# Mutating a minibinder against a Nocardioides EVE domain

The binder covered a patch of two helical segments and their adjoining loops on an EVE domain-containing protein from Nocardioides. This surface mixes exposed leucines and prolines with several glutamates, a lysine and accessible backbone groups. The 76-residue minibinder met it with four strands and their connecting loops.

Target: MATTIDEGNLGAWLLKCNPAVYDLRAAVDAGVDYVDSWSVRPGYRAEMMAPGQKAVLWVSGDGTRMARGIWGVGWVRGRVRPADAEGAGFWTDQGARRSVRMAIALWIPVLAEPVTVKEIRAAGVTDLEVLRMPQGSNPSWISQAQLAVLEHLLPEWPTEPRGSAK

Starting binder: MSELERRFRRIVEDLAEEHRRALAESGPEDLVAVYIVDLNGERYRVVIDLDKNTGRVIRILPGSVELVYRQRLPRR

A model of the two together, with the target as the first chain:
Amino acid sequence: MATTIDEGNLGAWLLKCNPAVYDLRAAVDAGVDYVDSWSVRPGYRAEMMAPGQKAVLWVSGDGTRMARGIWGVGWVRGRVRPADAEGAGFWTDQGARRSVRMAIALWIPVLAEPVTVKEIRAAGVTDLEVLRMPQGSNPSWISQAQLAVLEHLLPEWPTEPRGSAK
Amino acid sequence: MSELERRFRRIVEDLAEEHRRALAESGPEDLVAVYIVDLNGERYRVVIDLDKNTGRVIRILPGSVELVYRQRLPRR
């Protein structure tokens, strides 16, 4: 089983959102339709991330505020760059203070209904990295084989409006 | 109750019974089951959760999803 990610096995990047660090529920309630950036750890994965690759938003944590699972499907929009404070309005105080990292530009619409961990396991995908190593840094990933199964539960990958203004 | 809602109820009840039967035969418990159902050109994710005793019907759209039906399931 390959543990090194390459273009031959990458299905999608996975960005973890811990509700104790970023209040996604509050963001959604305030009308945020999509996630436009996320912090990632510097390294070979961040250097691999590129526009046009698939990305998912994953909610982690203990499941009490939000069900754990996939809460969005979308795209990487840019290369990794130094993070800034813009777009951090729903970070908790701890999240905001952990500021210094790299960021990746994204377009990930938030789903009205998640695909929960229980649903993912019921579909036969039990070995996602995010489940095996929940304390790992962003980004995690989904292999092409895993994604092929999960796509049965997900919408068709959405098309970002041209010009990103519309 | 609308006619479409009655169809969703029948689908949920049929799939819940199917899943209960599967659990009884196999022994191992996966209390949550997910089914993909095509109905009138639309695709739905039907989630039978025998842990929470709920059935949900979620329409799968291009780029999004929508919860269109939910019901409580009997424990038996």
């Amino acid at each position: 089983m390959a543990t090194t990610i390459d273009e031959g096995n990458l299905g999608a990047w996975l960005l973890k959102c811990n509700p104790a660090v970023y209040d996604l529920r509050a963001a959604v309630d305030a009308g945020v339709d999509y996630v436009d950036s996320w912090s990632v750890r510097p390294g070979y994965r961040a250097e691999m991330m590129a526009p046009g690759q698939k990305a998912v938003l994953w909610v982690s944590g203990d499941g009490t505020r939000m069900a754990r699972g996939i809460w969005g499907v979308g795209w990487v929009r840019g290369r990794v760059r130094p993070a800034d404070a813009e777009g951090a309005g729903f970070w908790t105080d701890q999240g905001a203070r952990r500021s210094v990292r790299m960021a990746i530009a994204l377009w990930i619409p938030v789903l009205a209904e998640p695909v929960t961990v229980k649903e993912i396991r019921a579909a036969g995908v039990t070995d996602l990295e995010v489940l095996r190593m929940p304390q790992g840094s962003n980004p995690s990933w989904i292999s092409q084989a895993q994604l092929a199964v999960l796509e049965h539960l997900l919408p068709e990958w959405p098309t970002e409006p041209r010009g990103s203004a519309k | 109750m609308s006619e479409l809602e009655r169809r969703f109820r029948r689908i949920v009840e049929d799939l819940a019974e199917e899943h209960r039967r599967a659990l009884a035969e196999s022994g191992p418990e996966d209390l949550v089951a997910v089914y993909i159902v095509d109905l009138n050109g639309e695709r739905y994710r039907v989630v039978i959760d025998l842990d929470k005793n709920t059935g949900r019907v979620i329409r799968i759209l291009p780029g999004s999803v929508e919860l269109v039906y939910r019901q409580r399931l009997p424990r038996r």

All structures and outcomes here were computed, and none was tested experimentally. Each mutant was made from the running best and compared with it.

## 1. I60V

Binder I60, on strand 3, packed against target P155. Shortening it to valine was predicted to be very harmful, and no reliable complex emerged. Valine may have been too short to reach the target's nonpolar surface.

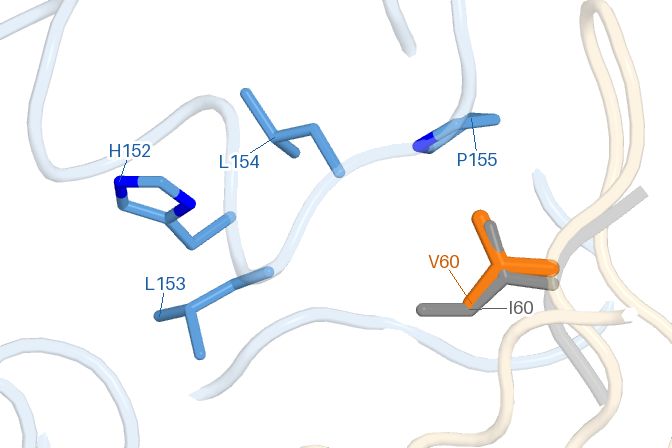
I60V near target L153, L154 and P155, with the old side chain gray, the new one orange and target residues blue. These views use one predicted model apiece and draw its polar contacts as dashes; the discussion ignores those that don't recur across predictions.

## 2. V34Y

On strand 1, binder V34 rested against target E119. The tyrosine mutant ranked far lower and could not be placed with confidence. Its large ring probably did not fit the space between the sheet and the target helix.

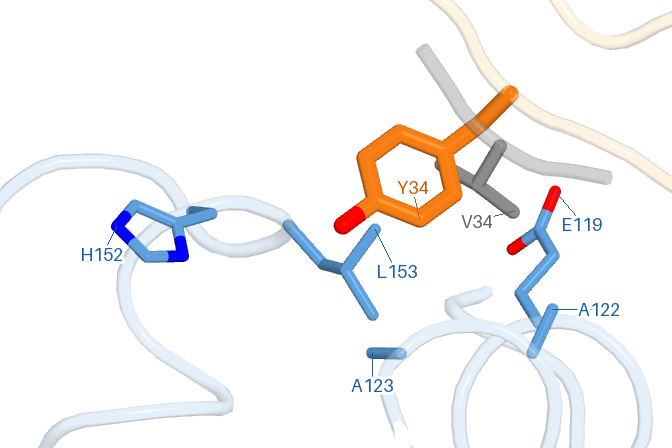
V34Y beside target E119, A122 and L153.

## 3. I60L

Binder I60, the contact with target P155, became leucine. The modelled interface improved, making this the running best. L60 packed against target L154 instead, while binder I36 gained contact with target L153 and binder V65 with target A112. Leucine branches farther from the backbone than isoleucine or valine, which may have let the sheet settle more closely.

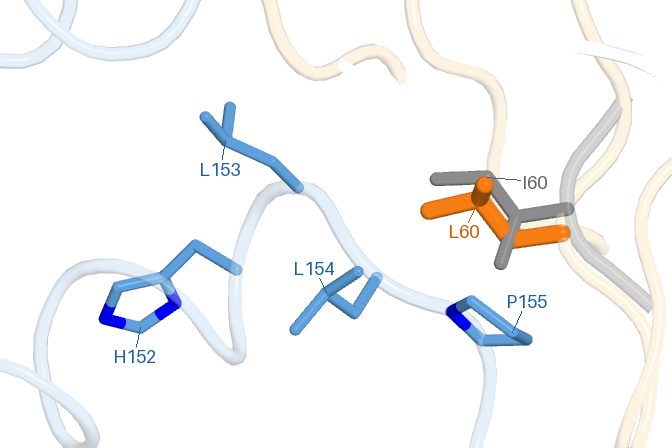
I60L beside target L153, L154 and P155.

## 4. P28D

Binder P28, in a loop, had no lasting contact with the target. Aspartate was predicted to be harmless but no improvement, and was not kept. It made no steady contact either, and a new hydrogen bond from binder R43 to the target's H152 backbone brought no evident benefit.

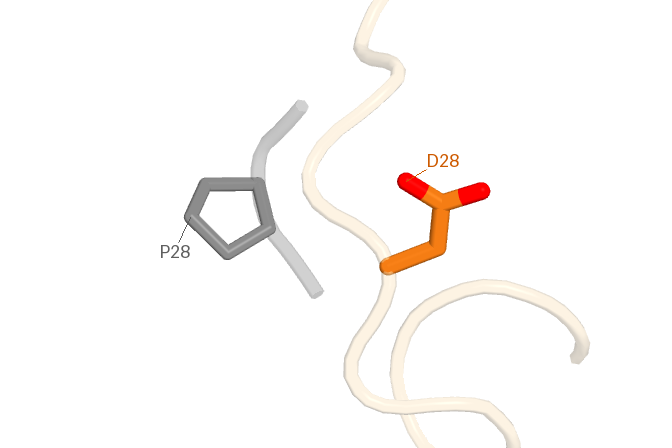
P28D, with the old binder laid onto the new pose and no target residue close enough to draw.

## 5. P62R

Binder loop residue P62 only grazed target E156. With arginine there, the mutant came out ahead in the prediction and became the running best, now carrying I60L and P62R. R62 packed against E156, formed a salt bridge with it and hydrogen-bonded to the target's W157 backbone. Binder L61 also gained a backbone hydrogen bond with E156. Both the positive charge and release from proline's backbone constraint may have helped.

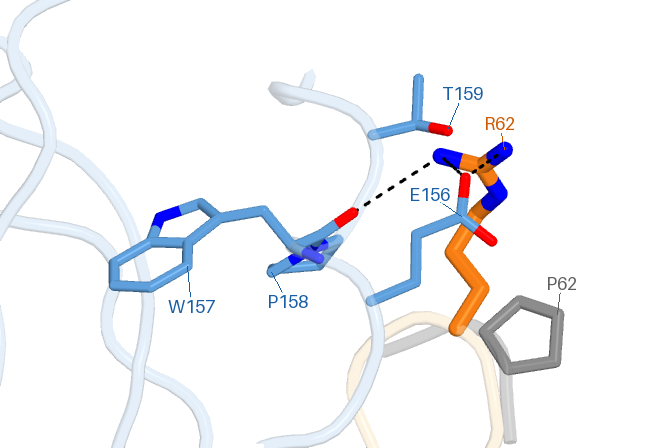
P62R near target E156 and W157.

## 6. V65T

Binder V65, on strand 4, touched target L111, A112, E113 and P155. Threonine was predicted to weaken binding. It kept the last two contacts and hydrogen-bonded to the E113 backbone, but lost L111 and A112. Threonine nearly matches valine in shape, so its hydroxyl apparently made a poor substitute for a packing methyl group.

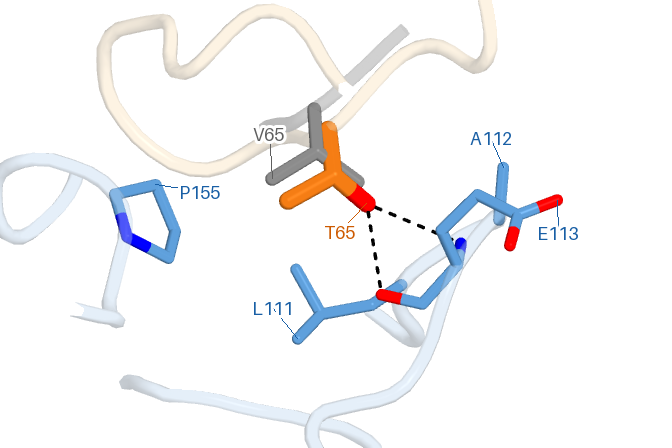
V65T among target L111, A112, E113 and P155.

## 7. L61M

Binder L61 hydrogen-bonded to target E156, backbone to backbone. Methionine left the ranking about the same and was not carried forward. The bond persisted, as one might expect of a contact that does not use the side chain.

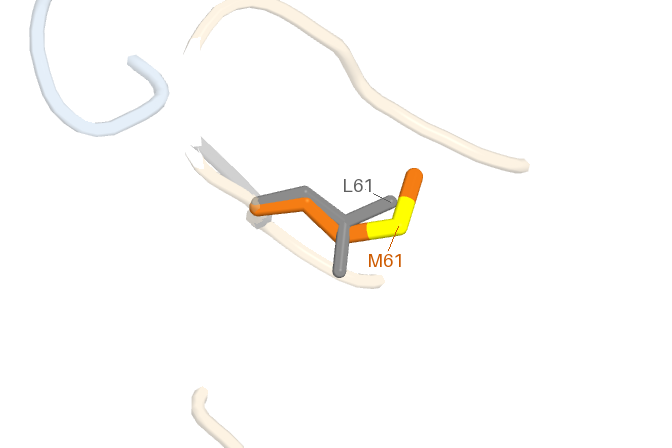
L61M, with no target residue close enough to draw.

## 8. Q71E

Farther along strand 4, binder Q71 made no consistent target contact. The change to glutamate was predicted to be neutral, so glutamine stayed. E71 also made none, and its charge was probably too distant to matter.

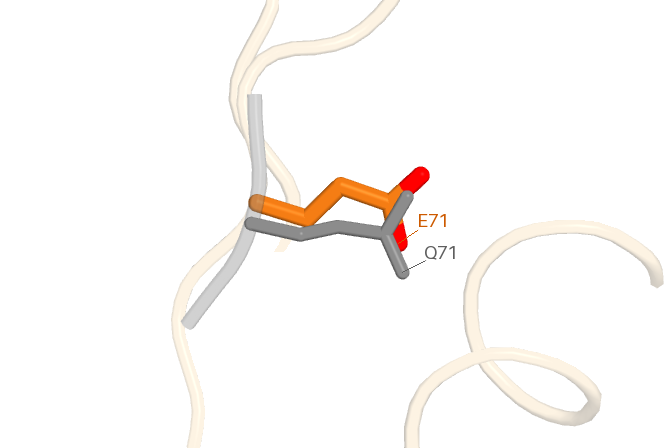
Q71E, with no target residue near enough to show.

## 9. L60E

Binder L60 lay against target L154. With glutamate in its place, the design fell far behind in the prediction and had no dependable pose. Burying a charge against a leucine is costly, and the target's nearby E156 may have added repulsion.

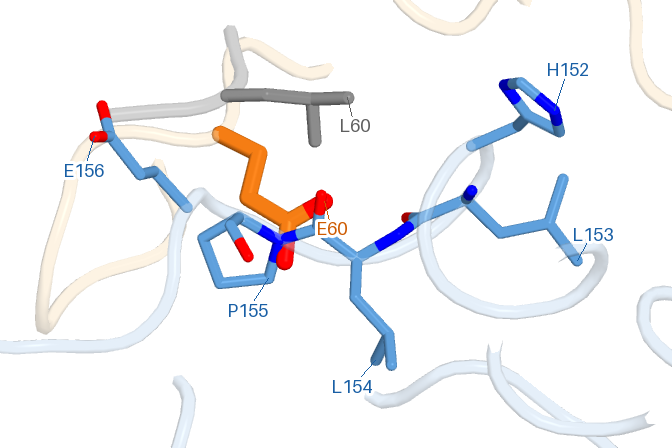
L60E laid onto the earlier design's pose, near target L154, P155 and E156.

## 10. D51E

Binder loop residue D51 formed a salt bridge with target K118. Lengthening it to glutamate made little difference to the prediction, and aspartate was retained. The bridge survived, suggesting that the flexible lysine could accommodate either acid.

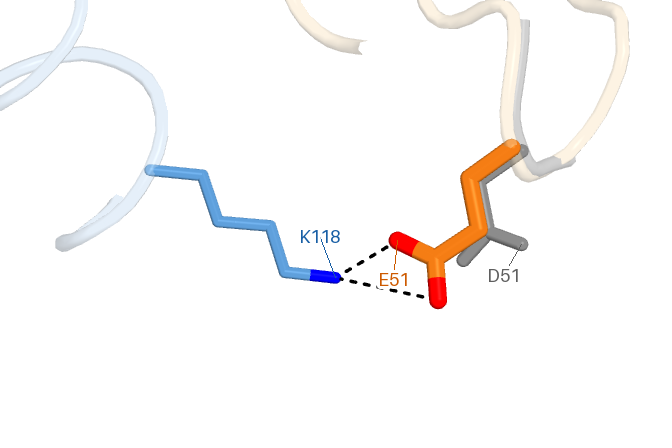
D51E beside target K118.

## 11. V65I

Binder V65, nestled among target L111, A112, E113 and P155, gained a carbon as isoleucine. The modelled interface deteriorated sharply. Contacts with L111 and A112 disappeared, and binder L67 lost its contact with target E113. The extra bulk probably pushed strand 4 away. Together with threonine, this suggested a site sensitive to both size and polarity.

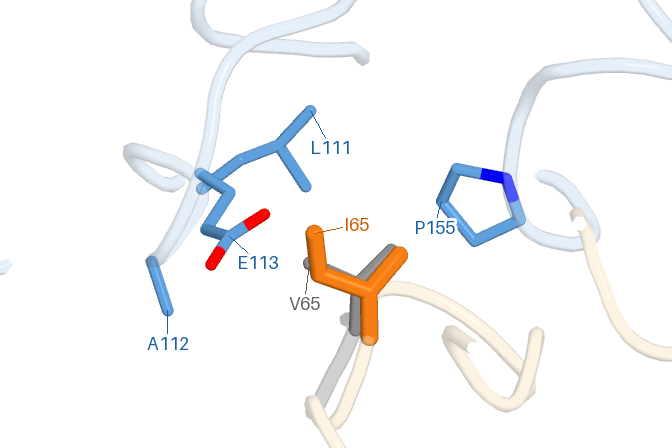
V65I among target L111, A112, E113 and P155.

## 12. R45Q

From strand 2, binder R45 formed a salt bridge with target E119, hydrogen-bonded to the backbones of P114 and L153, and packed against L153. Glutamine was predicted to weaken binding greatly, leaving no confident placement. Shorter and uncharged, it presumably could not link both segments of the patch as arginine had.

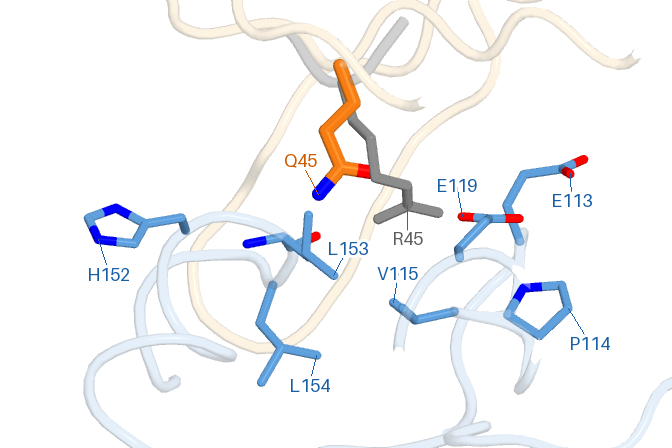
R45Q laid onto the earlier design's pose, near target P114, E119 and L153.

## 13. R62E

Binder R62 paired with target E156 and hydrogen-bonded to the W157 backbone. The glutamate mutant ranked lower. E62 still packed against E156 and found hydrogen bonds to target T159, including its backbone, but the salt bridge and the W157 bond were gone. Placing two negative charges together probably outweighed the new bonds.

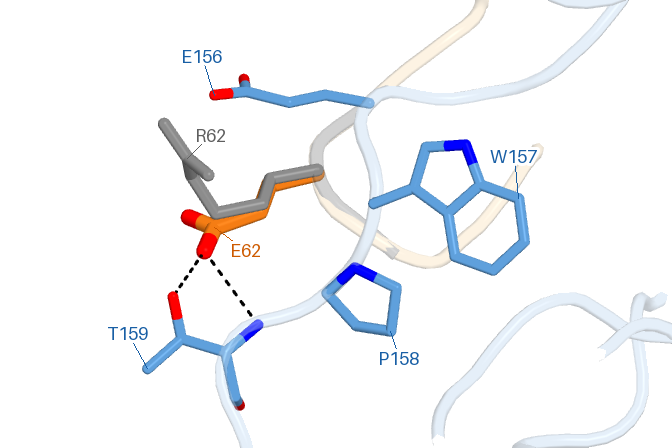
R62E near target E156, W157 and T159.

## 14. R62Y

The same binder arginine, partner to target E156 and W157, became tyrosine. This was predicted to be very harmful, and no trustworthy pose was found. Lost charge alone cannot explain that, since proline and glutamate both allowed a complex. The bulky, rigid ring may have fitted poorly.

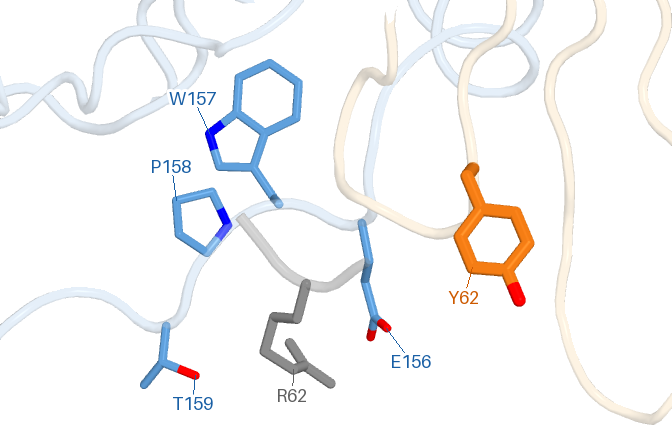
R62Y laid onto the earlier design's pose, near target E156, W157 and P158.

## 15. G63I

Binder G63, in the loop before strand 4, shared a backbone hydrogen bond with target E156. The isoleucine mutant came out far behind in the prediction, without a convincing complex. Glycine permits tight turns and close approaches, and a branched side chain may have prevented either.

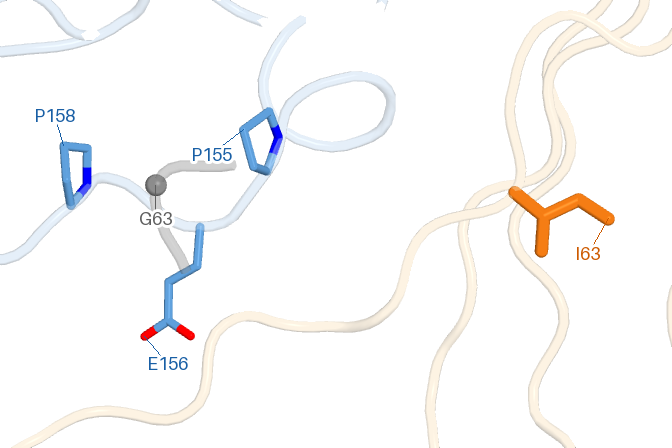
G63I laid onto the earlier design's pose, near target P155, E156 and P158.

## 16. L67N

Binder L67, on strand 4, packed against target E113. Asparagine was predicted to be harmful, although it kept that contact and added a hydrogen bond to E113. The contacts alone do not explain the decline. Leucine may have covered the glutamate's nonpolar stem better, or better supported the strand.

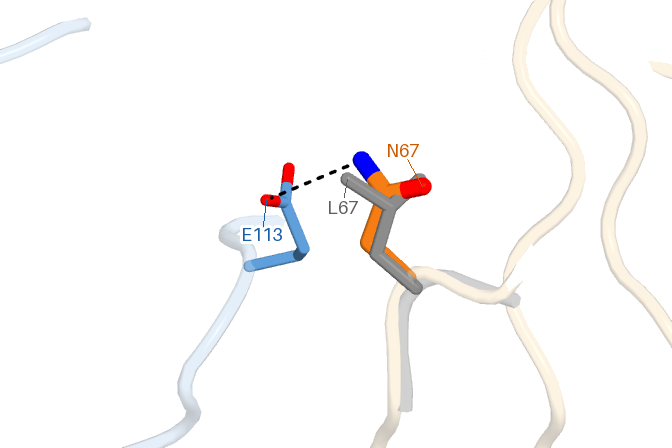
L67N beside target E113.

## What this target wants from a binder

The best design overall carried I60L and P62R. It ranked far higher than the start, and its interface was predicted with confidence.

Final binder: MSELERRFRRIVEDLAEEHRRALAESGPEDLVAVYIVDLNGERYRVVIDLDKNTGRVIRLLRGSVELVYRQRLPRR

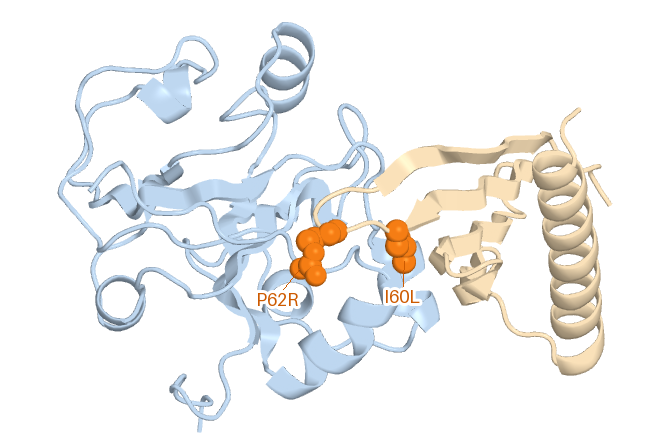
The final complex, with the target pale blue, the binder pale orange and the I60L and P62R side chains as orange spheres.

The predictions favored closely fitted nonpolar side chains on the binder's sheet: leucine at 60 against target L154, valine at 65 against L111, A112, E113 and P155, valine at 34 against E119 and L153, and leucine at 67 against E113.

They also favored complementary charges. Binder R45 paired with target E119 while bonding to both segments of the patch, R62 paired with E156, and either acid at 51 paired with K118. Binder R56 bridged target E113 and E119, though it was never varied. The binder's loop gripped the E156 backbone through positions 61 and 63, accepting leucine or methionine at 61 but preferring glycine at 63.

The predictions argued against added bulk at binder positions 34, 63 and 65, a shorter side chain at 45 or 60, an acid at 60 or 62, and tyrosine at 62. Trading nonpolar packing for a hydrogen bond at 65 or 67 was also disfavored, while the mutations away from the interface, at 28 and 71, offered no predicted gain.